# Fitting a nanobody to a tetratricopeptide repeat-containing protein

A tryptophan stood out on the target, a tetratricopeptide repeat-containing protein, at one edge of a helical surface rich in leucine and bordered by arginines. The structures and binding effects described here were all predicted, and none was measured.

Target sequence: MTLSPTMEPTEPTTTVRCPTCRLTQERSDTCRRCKSDLRLLNEAAESARRTRRRCLKALRAGHRREALRLAGHYHWLHPTADSRRLMALTALLSGDWANALALAHDLPELD

Starting nanobody (VHH): EVQLVESGGGVVQPGRSLRLSCAASGFPISSSYMHWVRQAPGKGLEWIGNIDRRGTIRYNPSLKSLVTISRDDSTNTLYLQMNSLRAEDTAIYYCARVSLYLDEDFEFYLYWGKGTLVTVSS

The two are predicted to dock like this:
């Protein structure tokens, strides 16, 4: 299995799920069913994507301490398999083998 | 196809020594960073050490006095020698291959063996 954290622009997320009524709709600031305000949810998703892009940029620039902080912030915003893999990549590039392997262990690469 | 097969595990008495093997196929073992890790029952992964492509070996400082990593390129095999085994060394032991590509996408690949169980008990 391949990890590929990239600098490519993320495509606009096309859908959002309302946390109140659970309707899935095209991304919008308001739920069309229950009229809940979705702006904060949409801002958090965008903030996470920006943080991920900034982390990759820092890695390419060789700014390893900044990259470590950004990977941690991305994980805090969005604790997913993707954020764990970005933290693992950043740890590998910093020579922190124990942390990198612990972070990556959930998804064995053997097929 | 990349494969890693650990062997040499079993039941051993405290104080004894044991050598584990990791037979690699599908790639030259000297072409990648190779690692030993272990997982004790109910615990997280613990990194034991690695050997890089040039043969430089690094150890987890807490285990350095108890383990020795070596590699035999002619048999494509990685070894872990463990001495003075204690009950807390009971774990599944895995070898892992890490390949890192620092091109535009910063890709890395992590391959794990299936593991070999070491049980240290009286």
């Amino acid at each position: 299995m391949t990890l590929s954290p990239t600098m490519e622009p993320t495509e606009p997320t096309t859908t959002v799920r309302c946390p109140t009524c659970r309707l899935t709709q095209e991304r919008s600031d308001t739920c069309r069913r229950c009229k809940s305000d979705l702006r904060l949810l949409n801002e958090a998703a965008e903030s996470a994507r920006r943080t991920r892009r900034r982390c990759l940029k820092a890695l390419r620039a060789g700014h390893r301490r900044e990259a470590l902080r950004l990977a941690g912030h991305y994980h805090w915003l969005h604790p997913t398999a993707d954020s764990r893999r970005l933290m693992a990549l950043t740890a590998l590039l910093s020579g922190d083998w124990a942390n990198a392997l612990a972070l990556a262990h959930d998804l064995p690469e053997l097929d | 196809e990349v494969q890693l097969v650990e062997s040499g595990g079993g039941v051993v008495q405290p104080g004894r020594s044991l050598r584990l093997s990791c037979a690699a196929s599908g790639f030259p073992i000297s072409s990648s960073y190779m690692h030993w890790v272990r997982q004790a029952p109910g615990k997280g992964l613990e990194w034991i050490g690695n050997i890089d492509r040039r043969g430089t070996i690094r150890y987890n400082p807490s285990l350095k006095s108890l383990v020795t990593i070596s590699r035999d390129d002619s048999t494509n095999t990685l070894y872990l020698q463990m001495n003075s085994l204690r009950a807390e060394d009971t774990a599944i032991y895995y070898c892992a291959r890490v390949s890192l590509y620092l091109d535009e996408d910063f890709e890395f690949y992590l391959y794990w063996g299936k593991g070999t169980l070491v049980t240290v008990s009286s």

Residues are numbered sequentially along each chain, not by an antibody scheme. In the starting model, the target's tryptophan, W97, lay against binder residues Y33, H35 and W47. The binder's third complementarity-determining loop, CDR3, covered target L89, L92 and L93, while its framework residues L45 and W112 met target H105. Each step changed the binder and was compared with the baseline, the best design up to that point.

Step 1. For the variant with S99G and E107Y, both in CDR3, binding was expected to be weaker than the baseline's. Binder S99 had made no lasting target contact, and E107 had only grazed target S4. The variant could not be placed reliably, and those sparse contacts did not explain why.

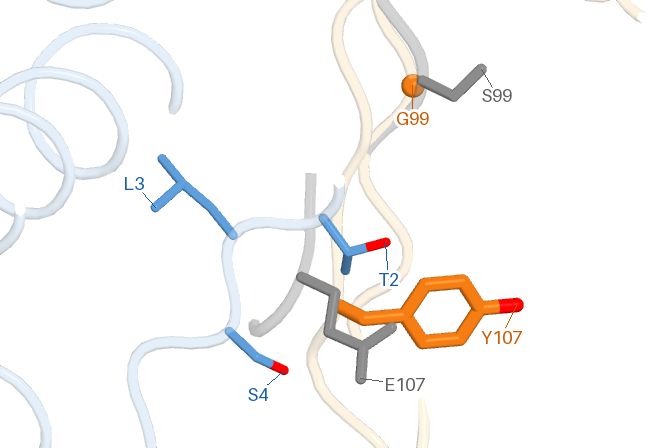
S99G and E107Y are laid onto the earlier pose near target T2, L3 and S4, with old side chains gray, new ones orange and target residues blue. In every panel, a dashed line is a polar contact in that particular model; the description keeps to bonds found in a majority of the models.

Step 2. In the presence of D105H, in CDR3, predicted binding appeared unaffected, and the baseline stood. The aspartate had brushed target R60, whereas the histidine brushed target M7. Binder W112 also traded target H105 for M1. Neither side chain at position 105 seemed to contribute much in this setting.

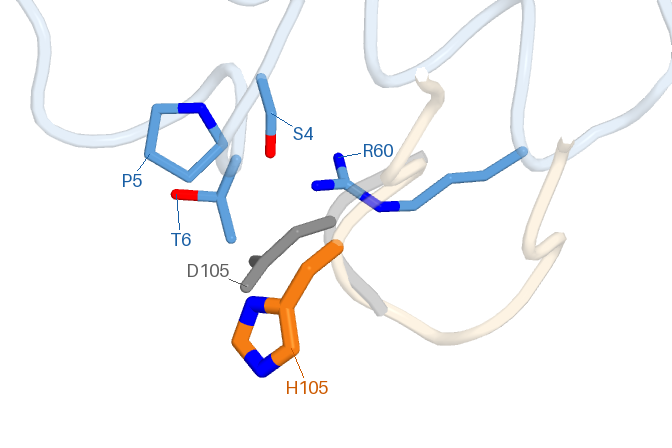
D105H is shown with target S4, P5, T6 and R60.

Step 3. Applied to the baseline, the CDR3 changes L100I and L110F were predicted to disfavor binding. Binder L100 had rested on target L93, and binder L110 on target L101 and A104. No dependable complex emerged. Both replacements were hydrophobic, which suggested a problem of shape at one position or both.

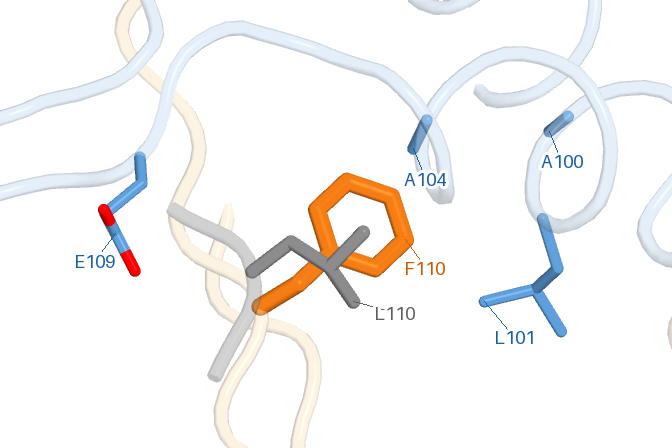
Binder L110F is shown with target A100, L101, A104 and E109.

Step 4. With D103G and Y109K in CDR3, computed affinity rose, and the pair was carried forward. Binder D103 had skimmed target R60 and Y109 had leaned on target T2, but neither replacement held a steady contact. Elsewhere, binder F108 gained a backbone hydrogen bond to target R85, and L100 moved from target L93 to L92. The benefit may have come from a resettling of the loop, though neither change was tested alone.

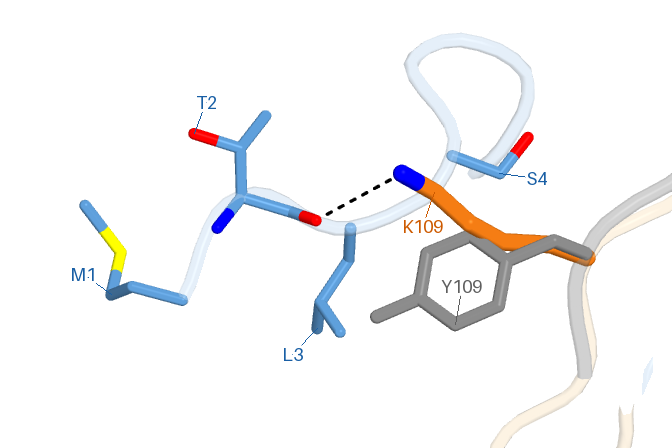
Y109K is shown with target M1, T2, L3 and S4.

Step 5. For the CDR3 variant with L102V and F106I, expected binding was on par with the baseline's, and it was not kept. Binder V102 lost the leucine's contact with target L93, while I106 retained target R60 and L89 but no longer reached L59 or L93. Binder L100 returned from target L92 to L93, perhaps compensating, and the hydrogen bond to target R85 disappeared.

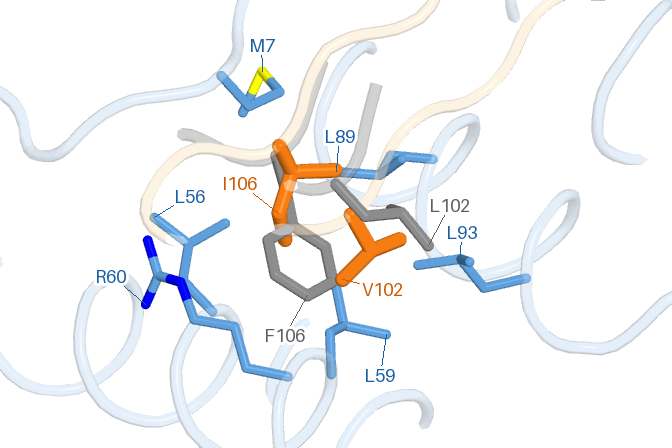
L102V and F106I are shown with target L56, L59, R60, L89 and L93.

Step 6. In the presence of Y101E, in CDR3, modelled binding appeared enhanced, and this became the baseline. Neither side chain touched the target steadily, so the effect was probably indirect. Binder L100 gained target L89, W47 gained target L101, and L102 exchanged target L93 for L59. Binder F106 left target L59 and R60 and now lay among R52, L56, R85, L86 and L89. An exposed negative charge may also have suited this arginine-rich neighborhood.

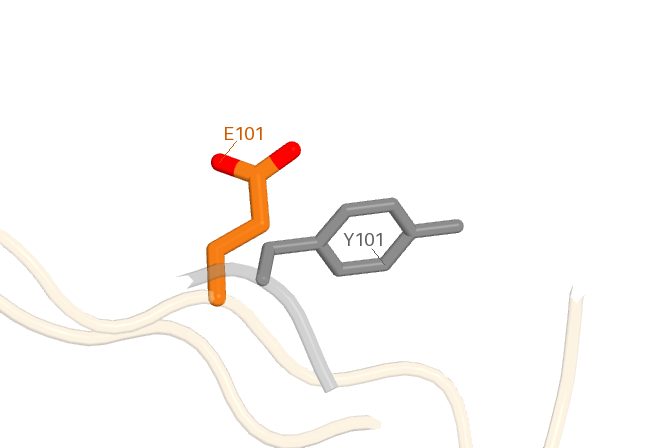
Y101E is shown with no target residue close enough to draw.

Step 7. Applied together, G103S and F106I strongly disfavored predicted binding. Binder G103 had formed a backbone hydrogen bond to target R60, and F106 had nestled among the target's leucines and arginines. The variant found no convincing position. Serine may have restricted the backbone, or isoleucine, tolerated in step 5, may have fitted the rearranged site poorly.

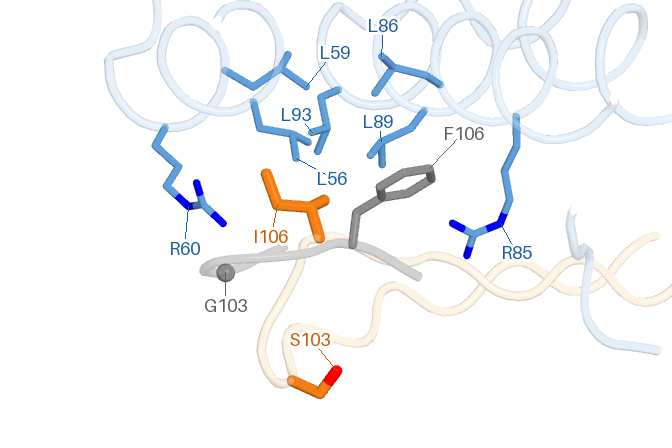
G103S and F106I are shown with target L56, R60, R85, L86 and L89.

Step 8. With Y33T in CDR1 and F108W in CDR3, computed affinity fell sharply. Binder Y33 had no stable contact in this baseline, whereas F108 sat against target A88, L89, L92 and A104. The new complex was too uncertain to interpret. Crowding by the larger indole was plausible, although Y33T could have contributed.

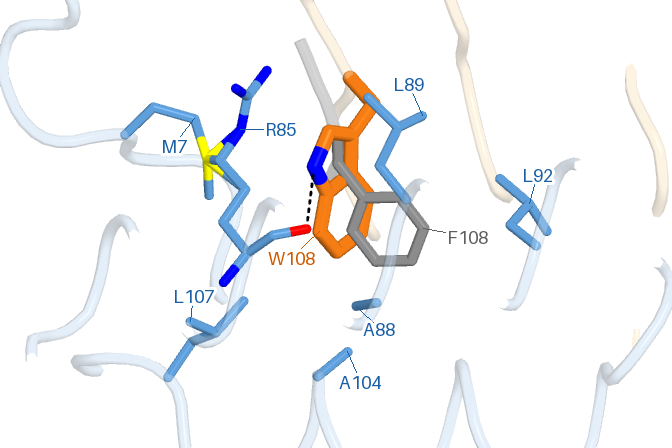
F108W is shown with target R85, A88, L89, L92 and A104.

Step 9. The variant with D105Q and F106I was expected to bind far more weakly than the baseline. Binder D105 had by now formed a salt bridge with target R52, which neutral glutamine could not reproduce, and the F106 ring had lain against the same arginine. With no trustworthy pose, the costs of losing charge and ring could not be separated.

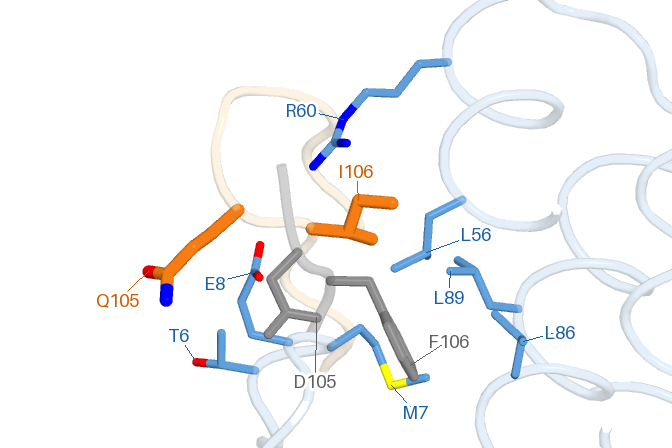
D105Q and F106I are shown with target L56, R60, L86 and L89.

Step 10. In the presence of R58G in CDR2 and E107I in CDR3, predicted binding appeared greatly diminished. Binder R58 had lain against target W97, a contact that glycine lost, while position 107 stayed unengaged. The binder shifted, and although its F106 gained target L59 and R60, its D105 lost the salt bridge, L100 left target L89 and L102 left target L59. A side chain beside W97 may have helped hold the orientation.

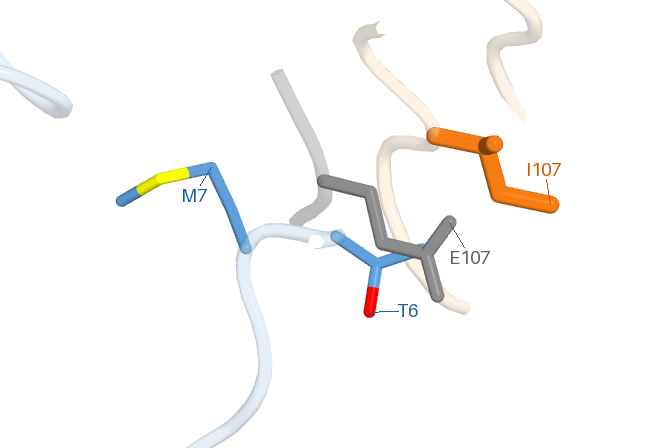
E107I is shown with target T6 and M7.

Step 11. Applied to the baseline, L102Y and G103D were computed to disfavor binding heavily. Binder L102 had contacted target L59 and R60, next to the hydrogen bond from G103. No reliable arrangement replaced these contacts. The turn may have accommodated extra bulk poorly, though aspartate had occupied position 103 at the start.

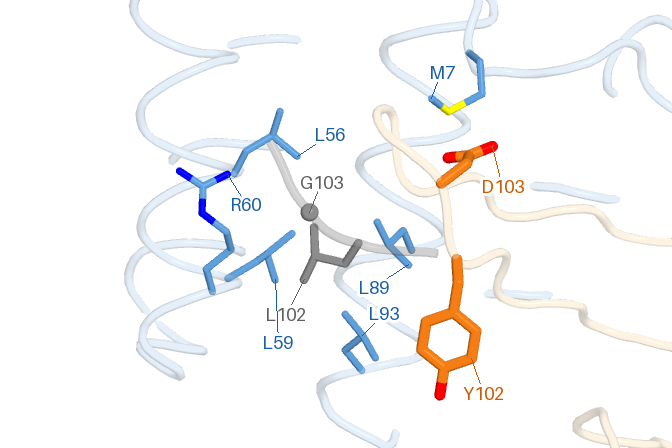
L102Y and G103D are laid onto the earlier pose near target L56, L59, R60 and L93.

Step 12. With V98I and F108Y in CDR3, predicted affinity dropped steeply. Binder V98 and F108 had both pressed against target L92, and the variant's placement was uncertain. An added methyl group and hydroxyl may have overfilled this nonpolar region, and burying a hydroxyl without a partner is generally costly.

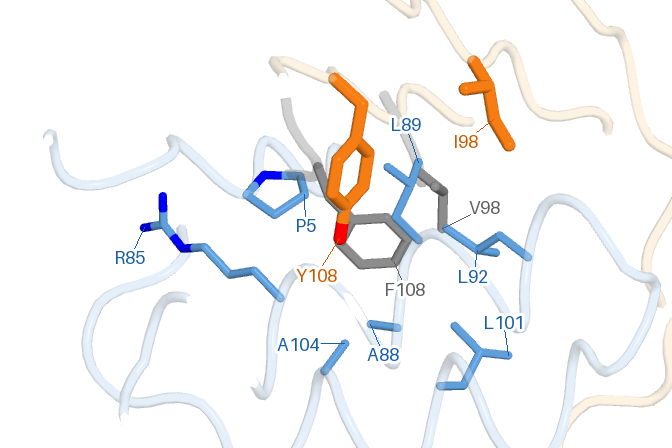
V98I and F108Y are shown with target A88, L89, L92, L101 and A104.

Step 13. For the variant with F106S and F108E, expected binding was far weaker than the baseline's. Both binder rings had contacted target L89 and its neighbors, and no credible complex formed without them. A small polar side chain and a charged one were presumably poor covers for a leucine surface.

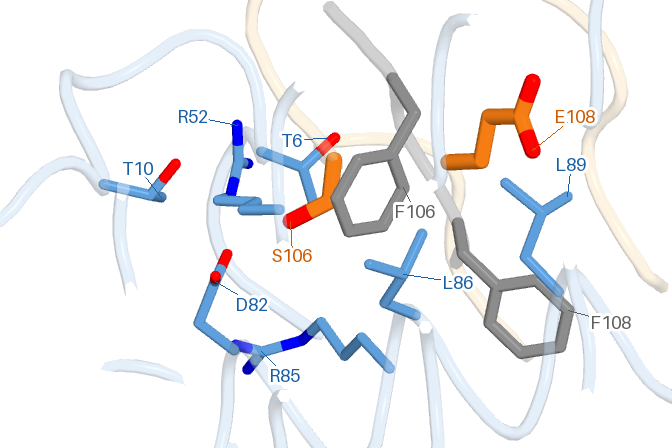
F106S and F108E are laid onto the earlier pose near target R52, R85, L86 and L89.

Step 14. In the presence of L100Y and F106T, modelled binding appeared much reduced. Binder L100 had covered target L89 and L92, with F106 also touching L89. The variant had no well-defined pose. Both changes brought hydroxyls to hydrophobic contacts, but loss of the ring at 106 might alone have sufficed.

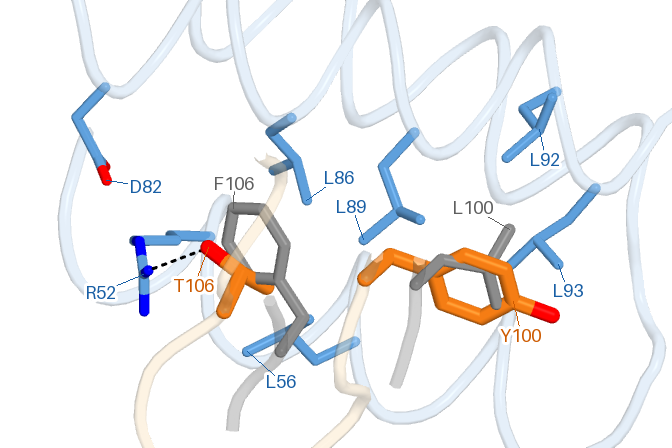
L100Y and F106T are shown with target L56, L86, L89, L92 and L93.

Step 15. Applied alone, E107Y was predicted to disfavor binding. The glutamate had no persistent contact, and the tyrosine only grazed target S4 and P5. The binder shifted, gaining contacts with target L59, R60 and L93, but its W47 left target L101, R58 left target W97 and L100 left target L89. The cost seemed to lie in this displacement.

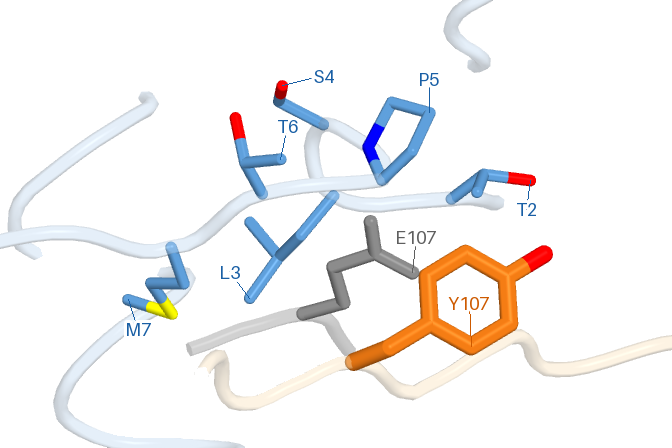
E107Y is shown with target residues T2 through M7.

Step 16. With F106L, computed affinity fell a long way. The phenylalanine had fitted among target R52, L56, R85, L86 and L89, whereas leucine yielded no dependable pose. This single change suggested that hydrophobicity was insufficient here, and that the site favored the reach and flat face of an aromatic ring.

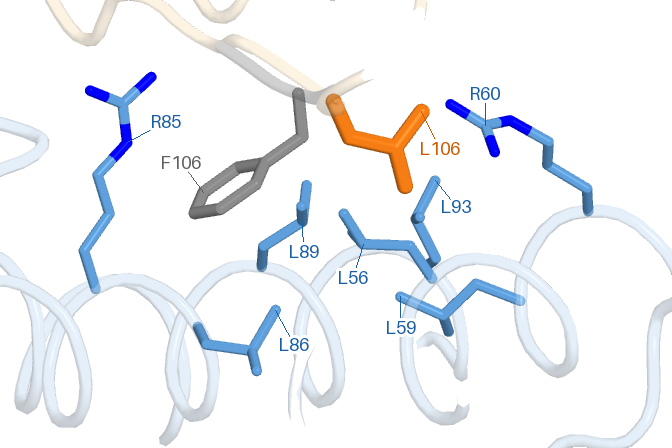
F106L is shown with target L56, R85, L86 and L89.

Step 17. For the variant with R58N and L100F, binding was expected to be far stronger than the baseline's, and both changes were kept. Binder N58 preserved the contact with target W97. Binder F100 retained target L89 and L92 and also reached L93. Fuller coverage of this leucine patch was a likely reason, although removing a positive charge at 58 may also have helped.

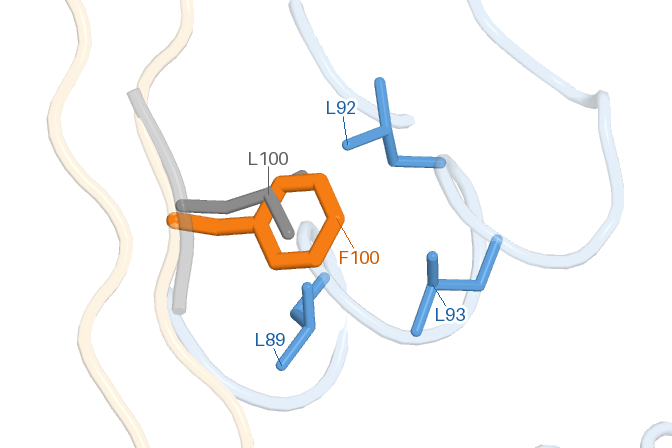
L100F is shown with target L89, L92 and L93.

Step 18. In the presence of N58R and F100K, predicted binding appeared severely diminished. Binder N58 had met target W97 and F100 had spanned the leucine patch, but the variant could not be positioned with confidence. Because R58 had been compatible with a defined complex earlier, the likelier cause was lysine's charge among the target's leucines.

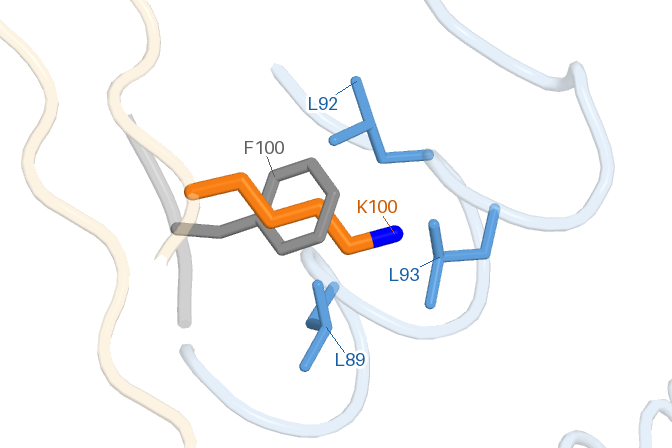
F100K is laid onto the earlier pose near target L89, L92 and L93.

Step 19. Applied to the baseline, N58W and F106G strongly disfavored modelled binding. Binder N58 had adjoined target W97, and F106 had contacted target R52, L56, D82, R85, L86 and L89. No reliable pose remained. Glycine would have emptied the ring's site, consistent with step 16, while the tryptophan's own effect stayed unknown.

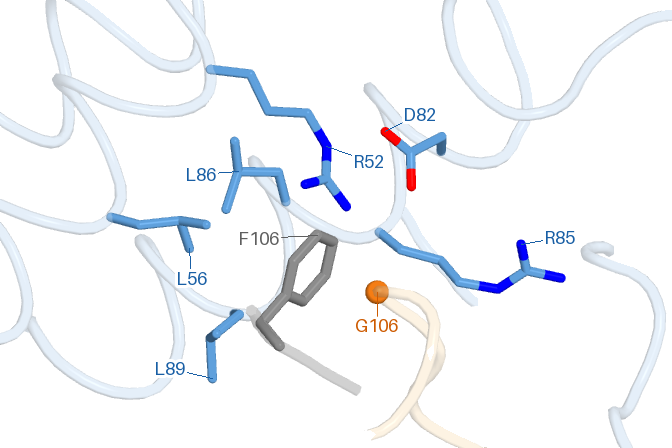
F106G is laid onto the earlier pose near target R52, L56, D82, R85, L86 and L89.

The best design came from step 17 and carried R58N, L100F, Y101E, D103G and Y109K. It was predicted to bind far better than the starting nanobody, with a confidently modelled interface.

Final sequence: EVQLVESGGGVVQPGRSLRLSCAASGFPISSSYMHWVRQAPGKGLEWIGNIDRRGTINYNPSLKSLVTISRDDSTNTLYLQMNSLRAEDTAIYYCARVSFELGEDFEFKLYWGKGTLVTVSS

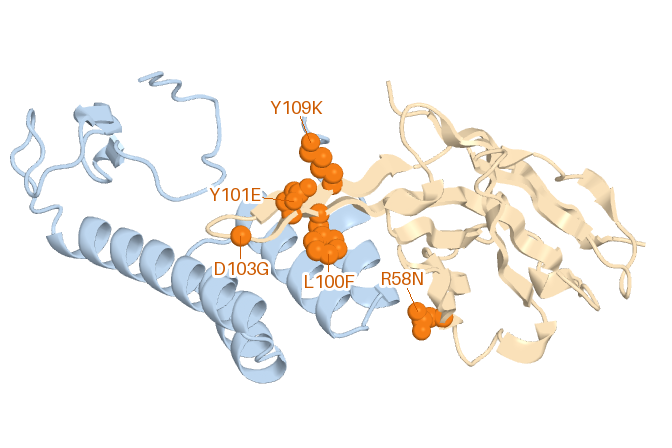
The whole final complex is shown with the target pale blue, the binder pale orange and side chains that differ from the start as orange spheres.

The predictions favored a hydrophobic CDR3 core with phenylalanine at binder positions 100, 106 and 108. F100 covered target L89, L92 and L93, F106 lay between the target's leucines and arginines, and F108 fitted against target A88, L89, L92 and A104. The evidence was most direct at 106, since the other positions were changed only in pairs. Aliphatic binder residues V98, L102 and L110 surrounded this core, while W47 met target W97, and L45 and W112 met target H105.

At the binder's rim, the favored design had asparagine at 58 beside target W97, glycine at 103 for a backbone hydrogen bond to target R60, and aspartate at 105 opposite target R52. Glutamate was preferred to tyrosine at 101 and 107, even without steady contacts. The predictions argued against removing the ring at 106 once it had settled beside target R52 and, less directly, against charge at 100 or 108, extra bulk around 108, or larger side chains in the turn at 102 and 103.